Nanobody mutations against a fascin domain-containing protein from Pisolithus

A surface that mixes exposed aromatic rings with charged, polar loops poses an awkward chemical problem: a binder has to cover the rings while leaving the nearby polar groups with partners or with water. This run explored such a site on a fascin domain-containing protein from Pisolithus, using a nanobody.

The target sequence, possibly one domain of the protein: MTTKERVNVSGTIALKSQDGRYMKVFNEDGLRFHDDTLDDDAKFTVTKLKNGNISLKGPNGKIVNMYYVSDVKCAGPHGGVEFGVIQSGGNWIKLTISGYQGMGSRCKFLSSVPGHEAYHGSLAVKENEDHSCYFSVEKLD

The starting nanobody: EVQLVESGGGLVQAGGSLRLSCVASGITVEDRFLAWYRQPPGNERDWVATIIDEGIYYADSVKGRFTVSRDNAKNTLYLQMNSLEPEDTATYYCWDADNRIWGQGTLVTVSS

All structures were computed, and every change in binding reflects a model's assessment of the interface, with nothing measured. Numbering runs sequentially along each chain, without an antibody scheme.

At the start, nanobody F33 in CDR1 and I52 in CDR2 lay against target W92 and Y134, with F33 also reaching Q18. Nanobody Y57 in CDR2 met target Y134 and the loop from E129 to H131. From CDR3, A97 rested on target W92 and D98 hydrogen-bonded to it. All mutations were in the nanobody, and each candidate was compared with the reference, the best design up to that point.

The first candidate, T28D, scored about level with the start. Neither threonine nor aspartate at this CDR1 position made a steady contact with the target, so the added charge apparently had nothing to act on. The reference stayed as it was.

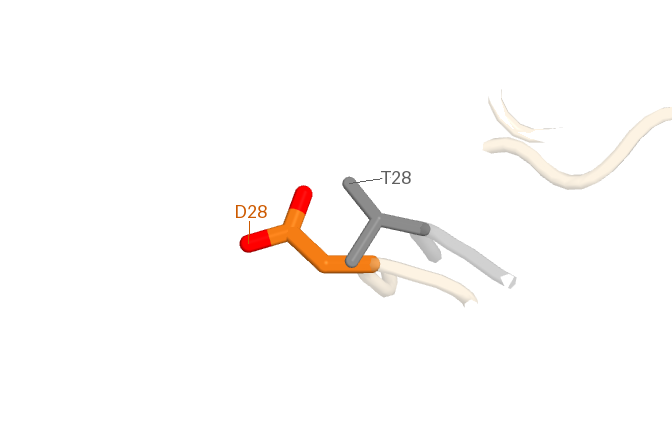
T28D, with no target residue near enough to draw; close-ups show old side chains in gray, new ones in orange and target residues in blue. Dashes in these pictures mark polar contacts in a single prediction; a bond that most other predictions lack is treated as absent in the text.

T50Y with R100W was predicted to bind worse. T50 in CDR2 had hydrogen-bonded to target Q18 and touched H131, while R100 in CDR3 had sat near the like charge of target K16. The model could not place this candidate reliably. A tyrosine may have been too large for the threonine's space, outweighing any relief of repulsion, but the two effects could not be separated.

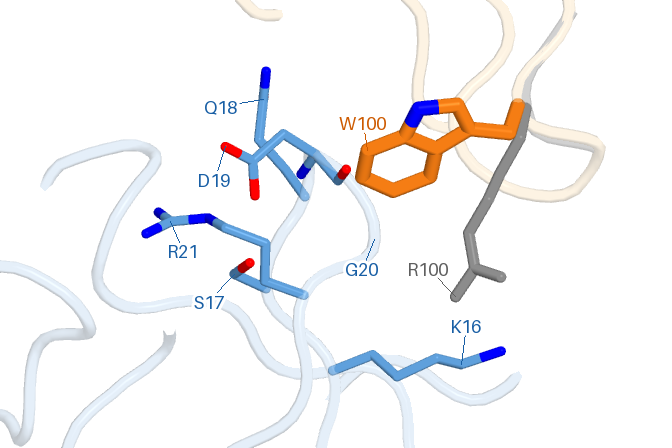
R100W laid onto the earlier pose, near target K16, Q18 and D19.

F33E on its own scored far below the reference. The phenylalanine had touched target Q18, W92 and Y134 at once, and with glutamate there was no dependable binding arrangement. The likely cost was losing a broad nonpolar contact and putting a carboxylate, which is expensive to strip of water, against aromatic rings.

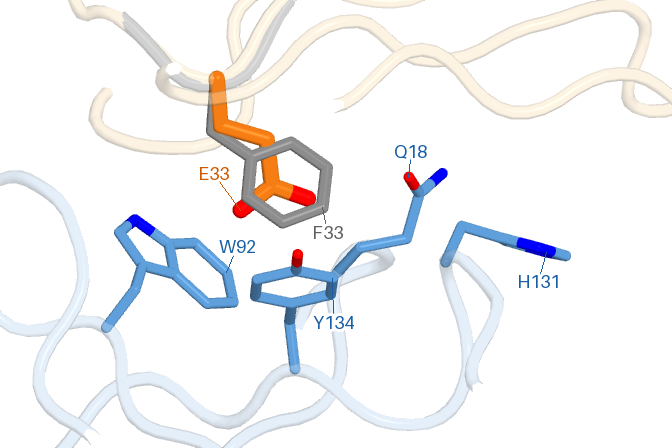
F33E laid onto the earlier pose, with target Q18, W92, H131 and Y134.

Y57M together with A97L was less likely to bind, by the model. Y57 had hydrogen-bonded to target Y134 and lain along E129, D130 and H131, and A97 had sat against W92. The new complex was too uncertain to interpret. Methionine lacks tyrosine's ring and hydroxyl, and leucine needs more room than alanine, so either could have been responsible.

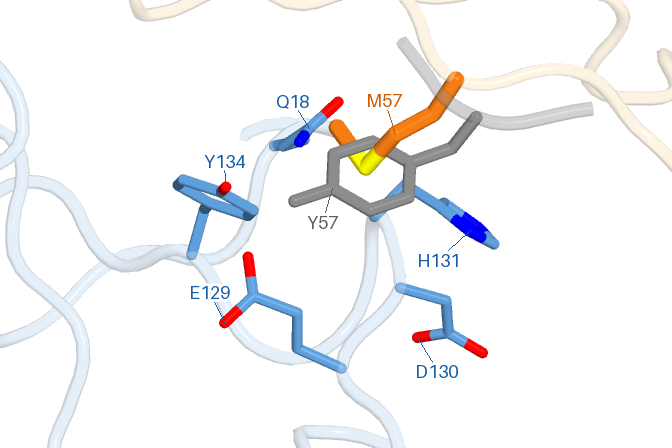
Y57M beside target E129, D130, H131 and Y134.

The CDR1 pair V29I and D31P was computed to be favorable and became the reference. Neither new residue touched the target steadily, and of the old ones only D31 had grazed K4. Nearby, nanobody R32 gained contact with target G89, while the hydrogen bond from T50 to target Q18 and the salt bridge from D53 to target K4 disappeared. These contacts do not readily explain the gain. Proline restricts the backbone and may have helped shape the loop, though it was never tested apart from the isoleucine.

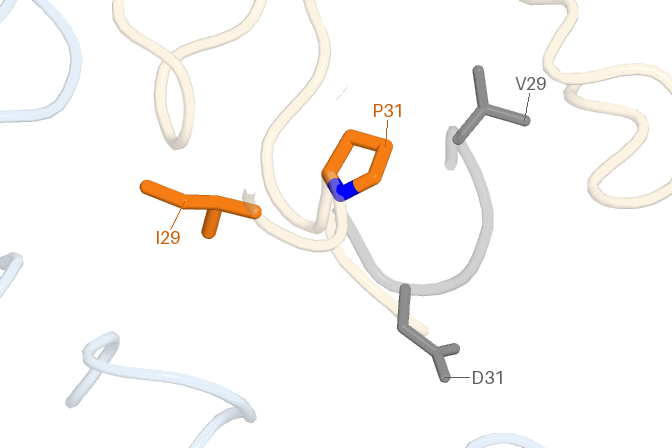
D31P and V29I, with the old nanobody laid onto the new pose and no target residue near enough to draw.

Combining F33M, G55L, Y57M and D98L was predicted to make binding much worse. G55 in CDR2 had only brushed target Y134, but the others had been well engaged: F33 across the aromatic patch, Y57 now hydrogen-bonded to both E129 and Y134, and D98 bonded to W92. No reliable pose emerged. The replacements were all nonpolar and could not reproduce those side-chain hydrogen bonds, though the blame could not be assigned to any one.

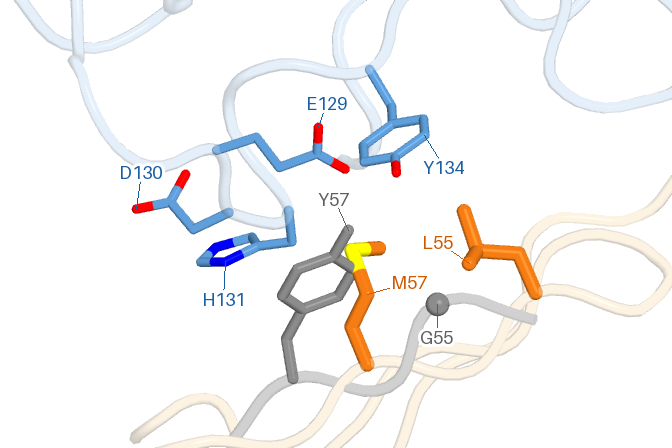
Y57M and G55L with target E129, D130, H131 and Y134.

R32F, D53P, Y57S and A97L together also scored far below the reference. R32 had lain over target G89, G90 and W92, and D53 in CDR2 had lightly touched S88 and G89. The model found no convincing placement. Serine was probably too short to do the work of Y57, but a new CDR2 proline and a larger residue at 97 clouded the picture, and little could be learned about F32.

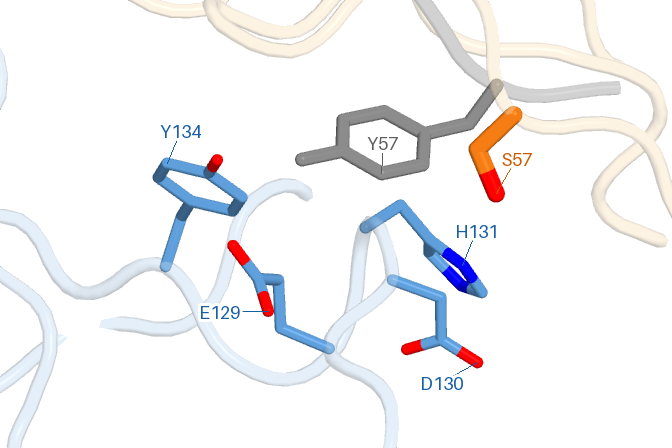
Y57S beside target E129, D130, H131 and Y134.

R32Y alone was predicted to bind better and was carried forward. The tyrosine kept the arginine's contacts with target G89 and G90 but gave up W92, and nanobody D53 gained a hydrogen bond to the G89 backbone. Glycines leave their backbone exposed, which may suit an uncharged side chain lying against it. Removing a positive charge in the neighborhood of target K4 could also have contributed.

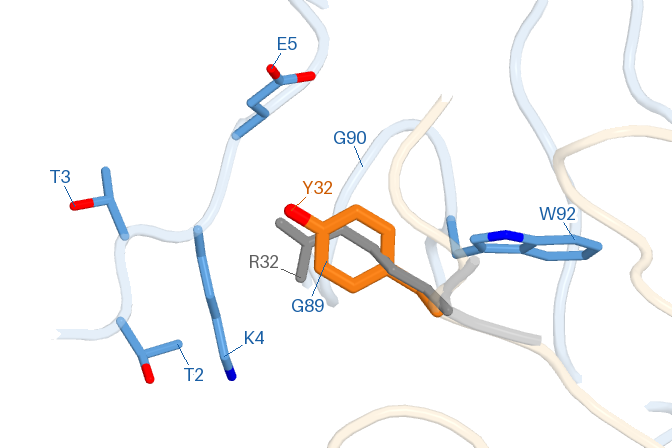
R32Y with target K4, G89, G90 and W92.

The next candidate carried Y32V, D53G, W95Y and R100V, and it scored above the reference, replacing it. V32 touched target G89 and W92, where tyrosine had touched G89 and G90. D53 had by then held both a salt bridge to target K4 and the bond to G89, and glycine gave these up for a faint contact with S88. In CDR3, Y95 preserved the tryptophan's hydrogen bond to the target Q18 backbone without its D19 contact, and A97 now reached Q18 too. V100 made no steady contact but removed the positive charge near target K16. Closer packing and less repulsion are plausible explanations, though no single mutation could be credited.

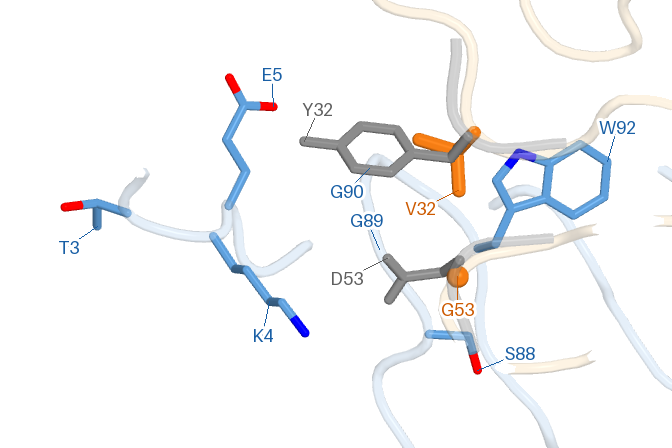
Y32V and D53G with target K4, S88, G89, G90 and W92.

F33M with Y57K was computed to be strongly unfavorable. Methionine touched the same three target residues as phenylalanine, and lysine formed a salt bridge with E129. However, the tyrosine's hydrogen bond to target Y134 and its D130 contact were gone, and the nanobody shifted. V32 came off target G89 and W92, I52 reached G89, and T50 traded H131 for a bond to Q18. Two flexible chains seemed poor substitutes for two rigid rings, even with a complementary charge.

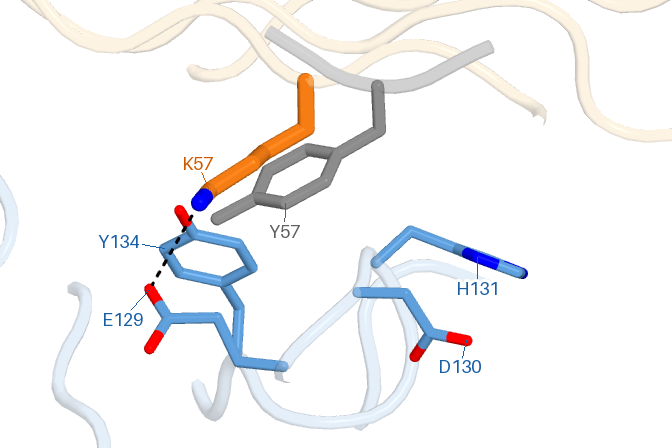
Y57K with target E129, D130, H131 and Y134.

I52Y with D98L was much less likely to bind, by the model. I52 had contacted both target W92 and Y134, and D98 had rested against W92 while hydrogen-bonding to it. The candidate had no trustworthy pose. Tyrosine may have crowded the two target rings, while leucine could not supply the hydrogen bond.

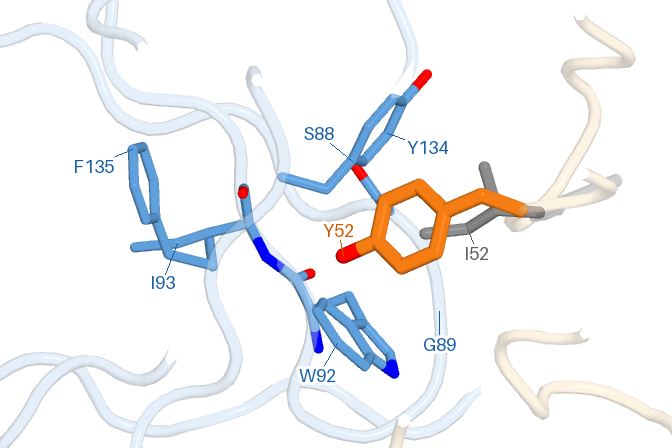
I52Y laid onto the earlier pose, with target S88, G89, W92 and Y134.

The single mutation A97M was expected to hurt badly. Methionine still touched target Q18 and W92, as alanine had, but the nanobody moved. V32 lost target G89 and W92, F33 exchanged Q18 for G89, and T50 gained a bond to Q18. The longer side chain probably displaced its neighbors from their seats, a reading consistent with both candidates that carried A97L.

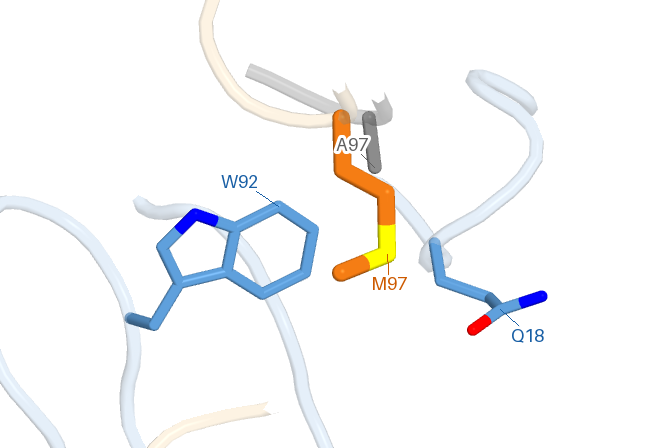
A97M with target Q18 and W92.

D98F was predicted to bind far worse. It removed the aspartate's hydrogen bond to target W92, and the model could no longer settle on a complex. An aromatic ring might seem a natural partner for tryptophan, but the indole also has an NH group, and phenylalanine offers it no comparable acceptor.

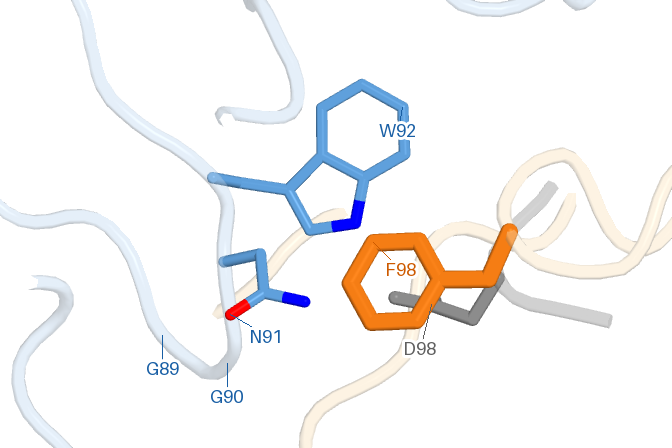
D98F laid onto the earlier pose, with target G89, G90, N91 and W92.

V32L with Y57R scored far below the reference. Leucine made no steady contact where valine had touched target G89 and W92. Arginine formed a salt bridge with target E129, but lost D130 and Y134 and came near the like charge of K94. Nanobody W47 and I52 picked up target D130 and G89, respectively, while T50 lost H131. As with lysine, pairing with E129 did not appear to repay what was lost, though V32L may have shared the cost.

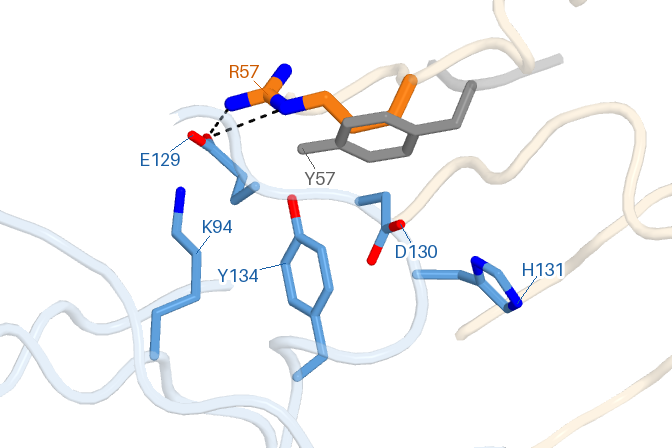
Y57R with target K94, E129, D130, H131 and Y134.

D98V was computed to be highly unfavorable. The hydrogen-bond acceptor for target W92 was again removed, and the placement was again uncertain. Valine is close to aspartate in size, so excess bulk was an unlikely common explanation. The loss of the polar group fitted valine, leucine and phenylalanine alike.

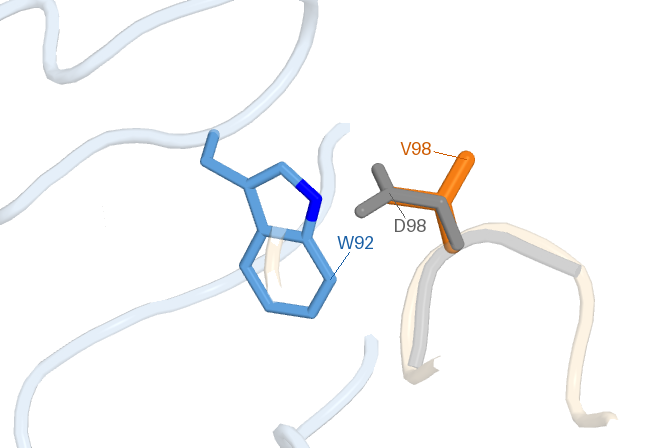
D98V beside target W92.

V32N, G53E, Y95W and V100R together were predicted to bind much worse. N32 hydrogen-bonded to target K4 in place of valine's contacts with G89 and W92, and E53 merely grazed G89. W95 kept the bond to the Q18 backbone and regained D19, while R100 restored the like charge near K16. The pose shifted: D98 gained a salt bridge to target K4 but no longer lay against W92, E54 reached S88, A97 lost Q18 and T50 lost H131. The new polar contacts apparently did not make up for the lost packing and renewed repulsion.

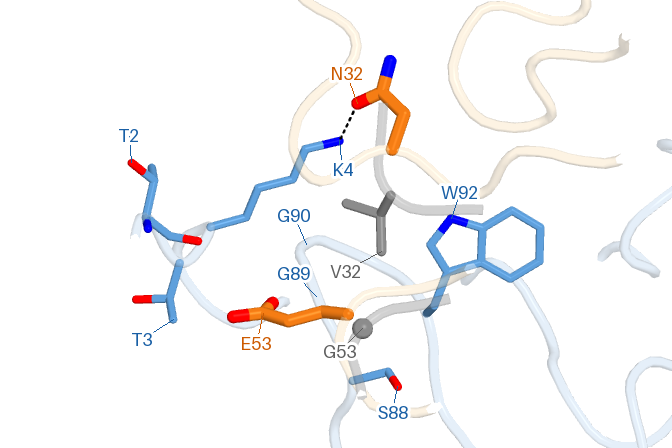
V32N and G53E with target K4, S88, G89, G90 and W92.

F33R with I52S scored far below the reference. Both original residues had covered target W92 and Y134, and without them the model gave no credible pose. A charged chain and a small hydroxyl presumably left those rings without a suitable nonpolar partner.

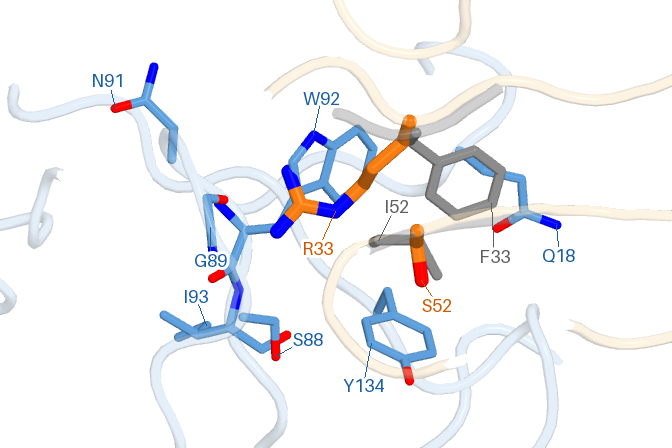
F33R and I52S laid onto the earlier pose, with target Q18, W92 and Y134.

The best design was the ninth candidate, which differed from the start by V29I, D31P, R32V, D53G, W95Y and R100V. It was predicted to bind far better than the starting nanobody, with a confidently modelled interface.

Its sequence: EVQLVESGGGLVQAGGSLRLSCVASGITIEPVFLAWYRQPPGNERDWVATIIGEGIYYADSVKGRFTVSRDNAKNTLYLQMNSLEPEDTATYYCYDADNVIWGQGTLVTVSS

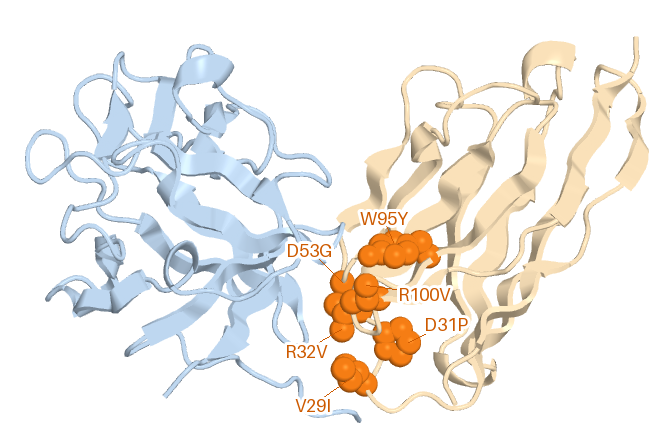
The final complex, with the target pale blue, the nanobody pale orange and the side chains that differ from the start as orange spheres.

For this target, the predictions favored a close nonpolar cover over W92 and Y134, supplied by an aromatic ring at nanobody position 33 and an isoleucine at 52. They favored a small residue at 97 and a hydrogen-bond acceptor, here aspartate, at 98, both against target W92. Tyrosine at 57 suited target E129 and Y134, offering packing and hydrogen bonds together, although its replacements were only tested alongside other mutations. Nanobody Y95 held the target Q18 backbone, and W47 and T50 rested on H131.

The modelled gains came around this core, with I29 and P31 in CDR1, an uncharged tyrosine or valine at 32 against target G89 and, as part of a group, G53 and a neutral residue at 100. The predictions argued against charge at 33, extra bulk at 97, nonpolar residues at 98, and giving up Y57 for a salt bridge to target E129.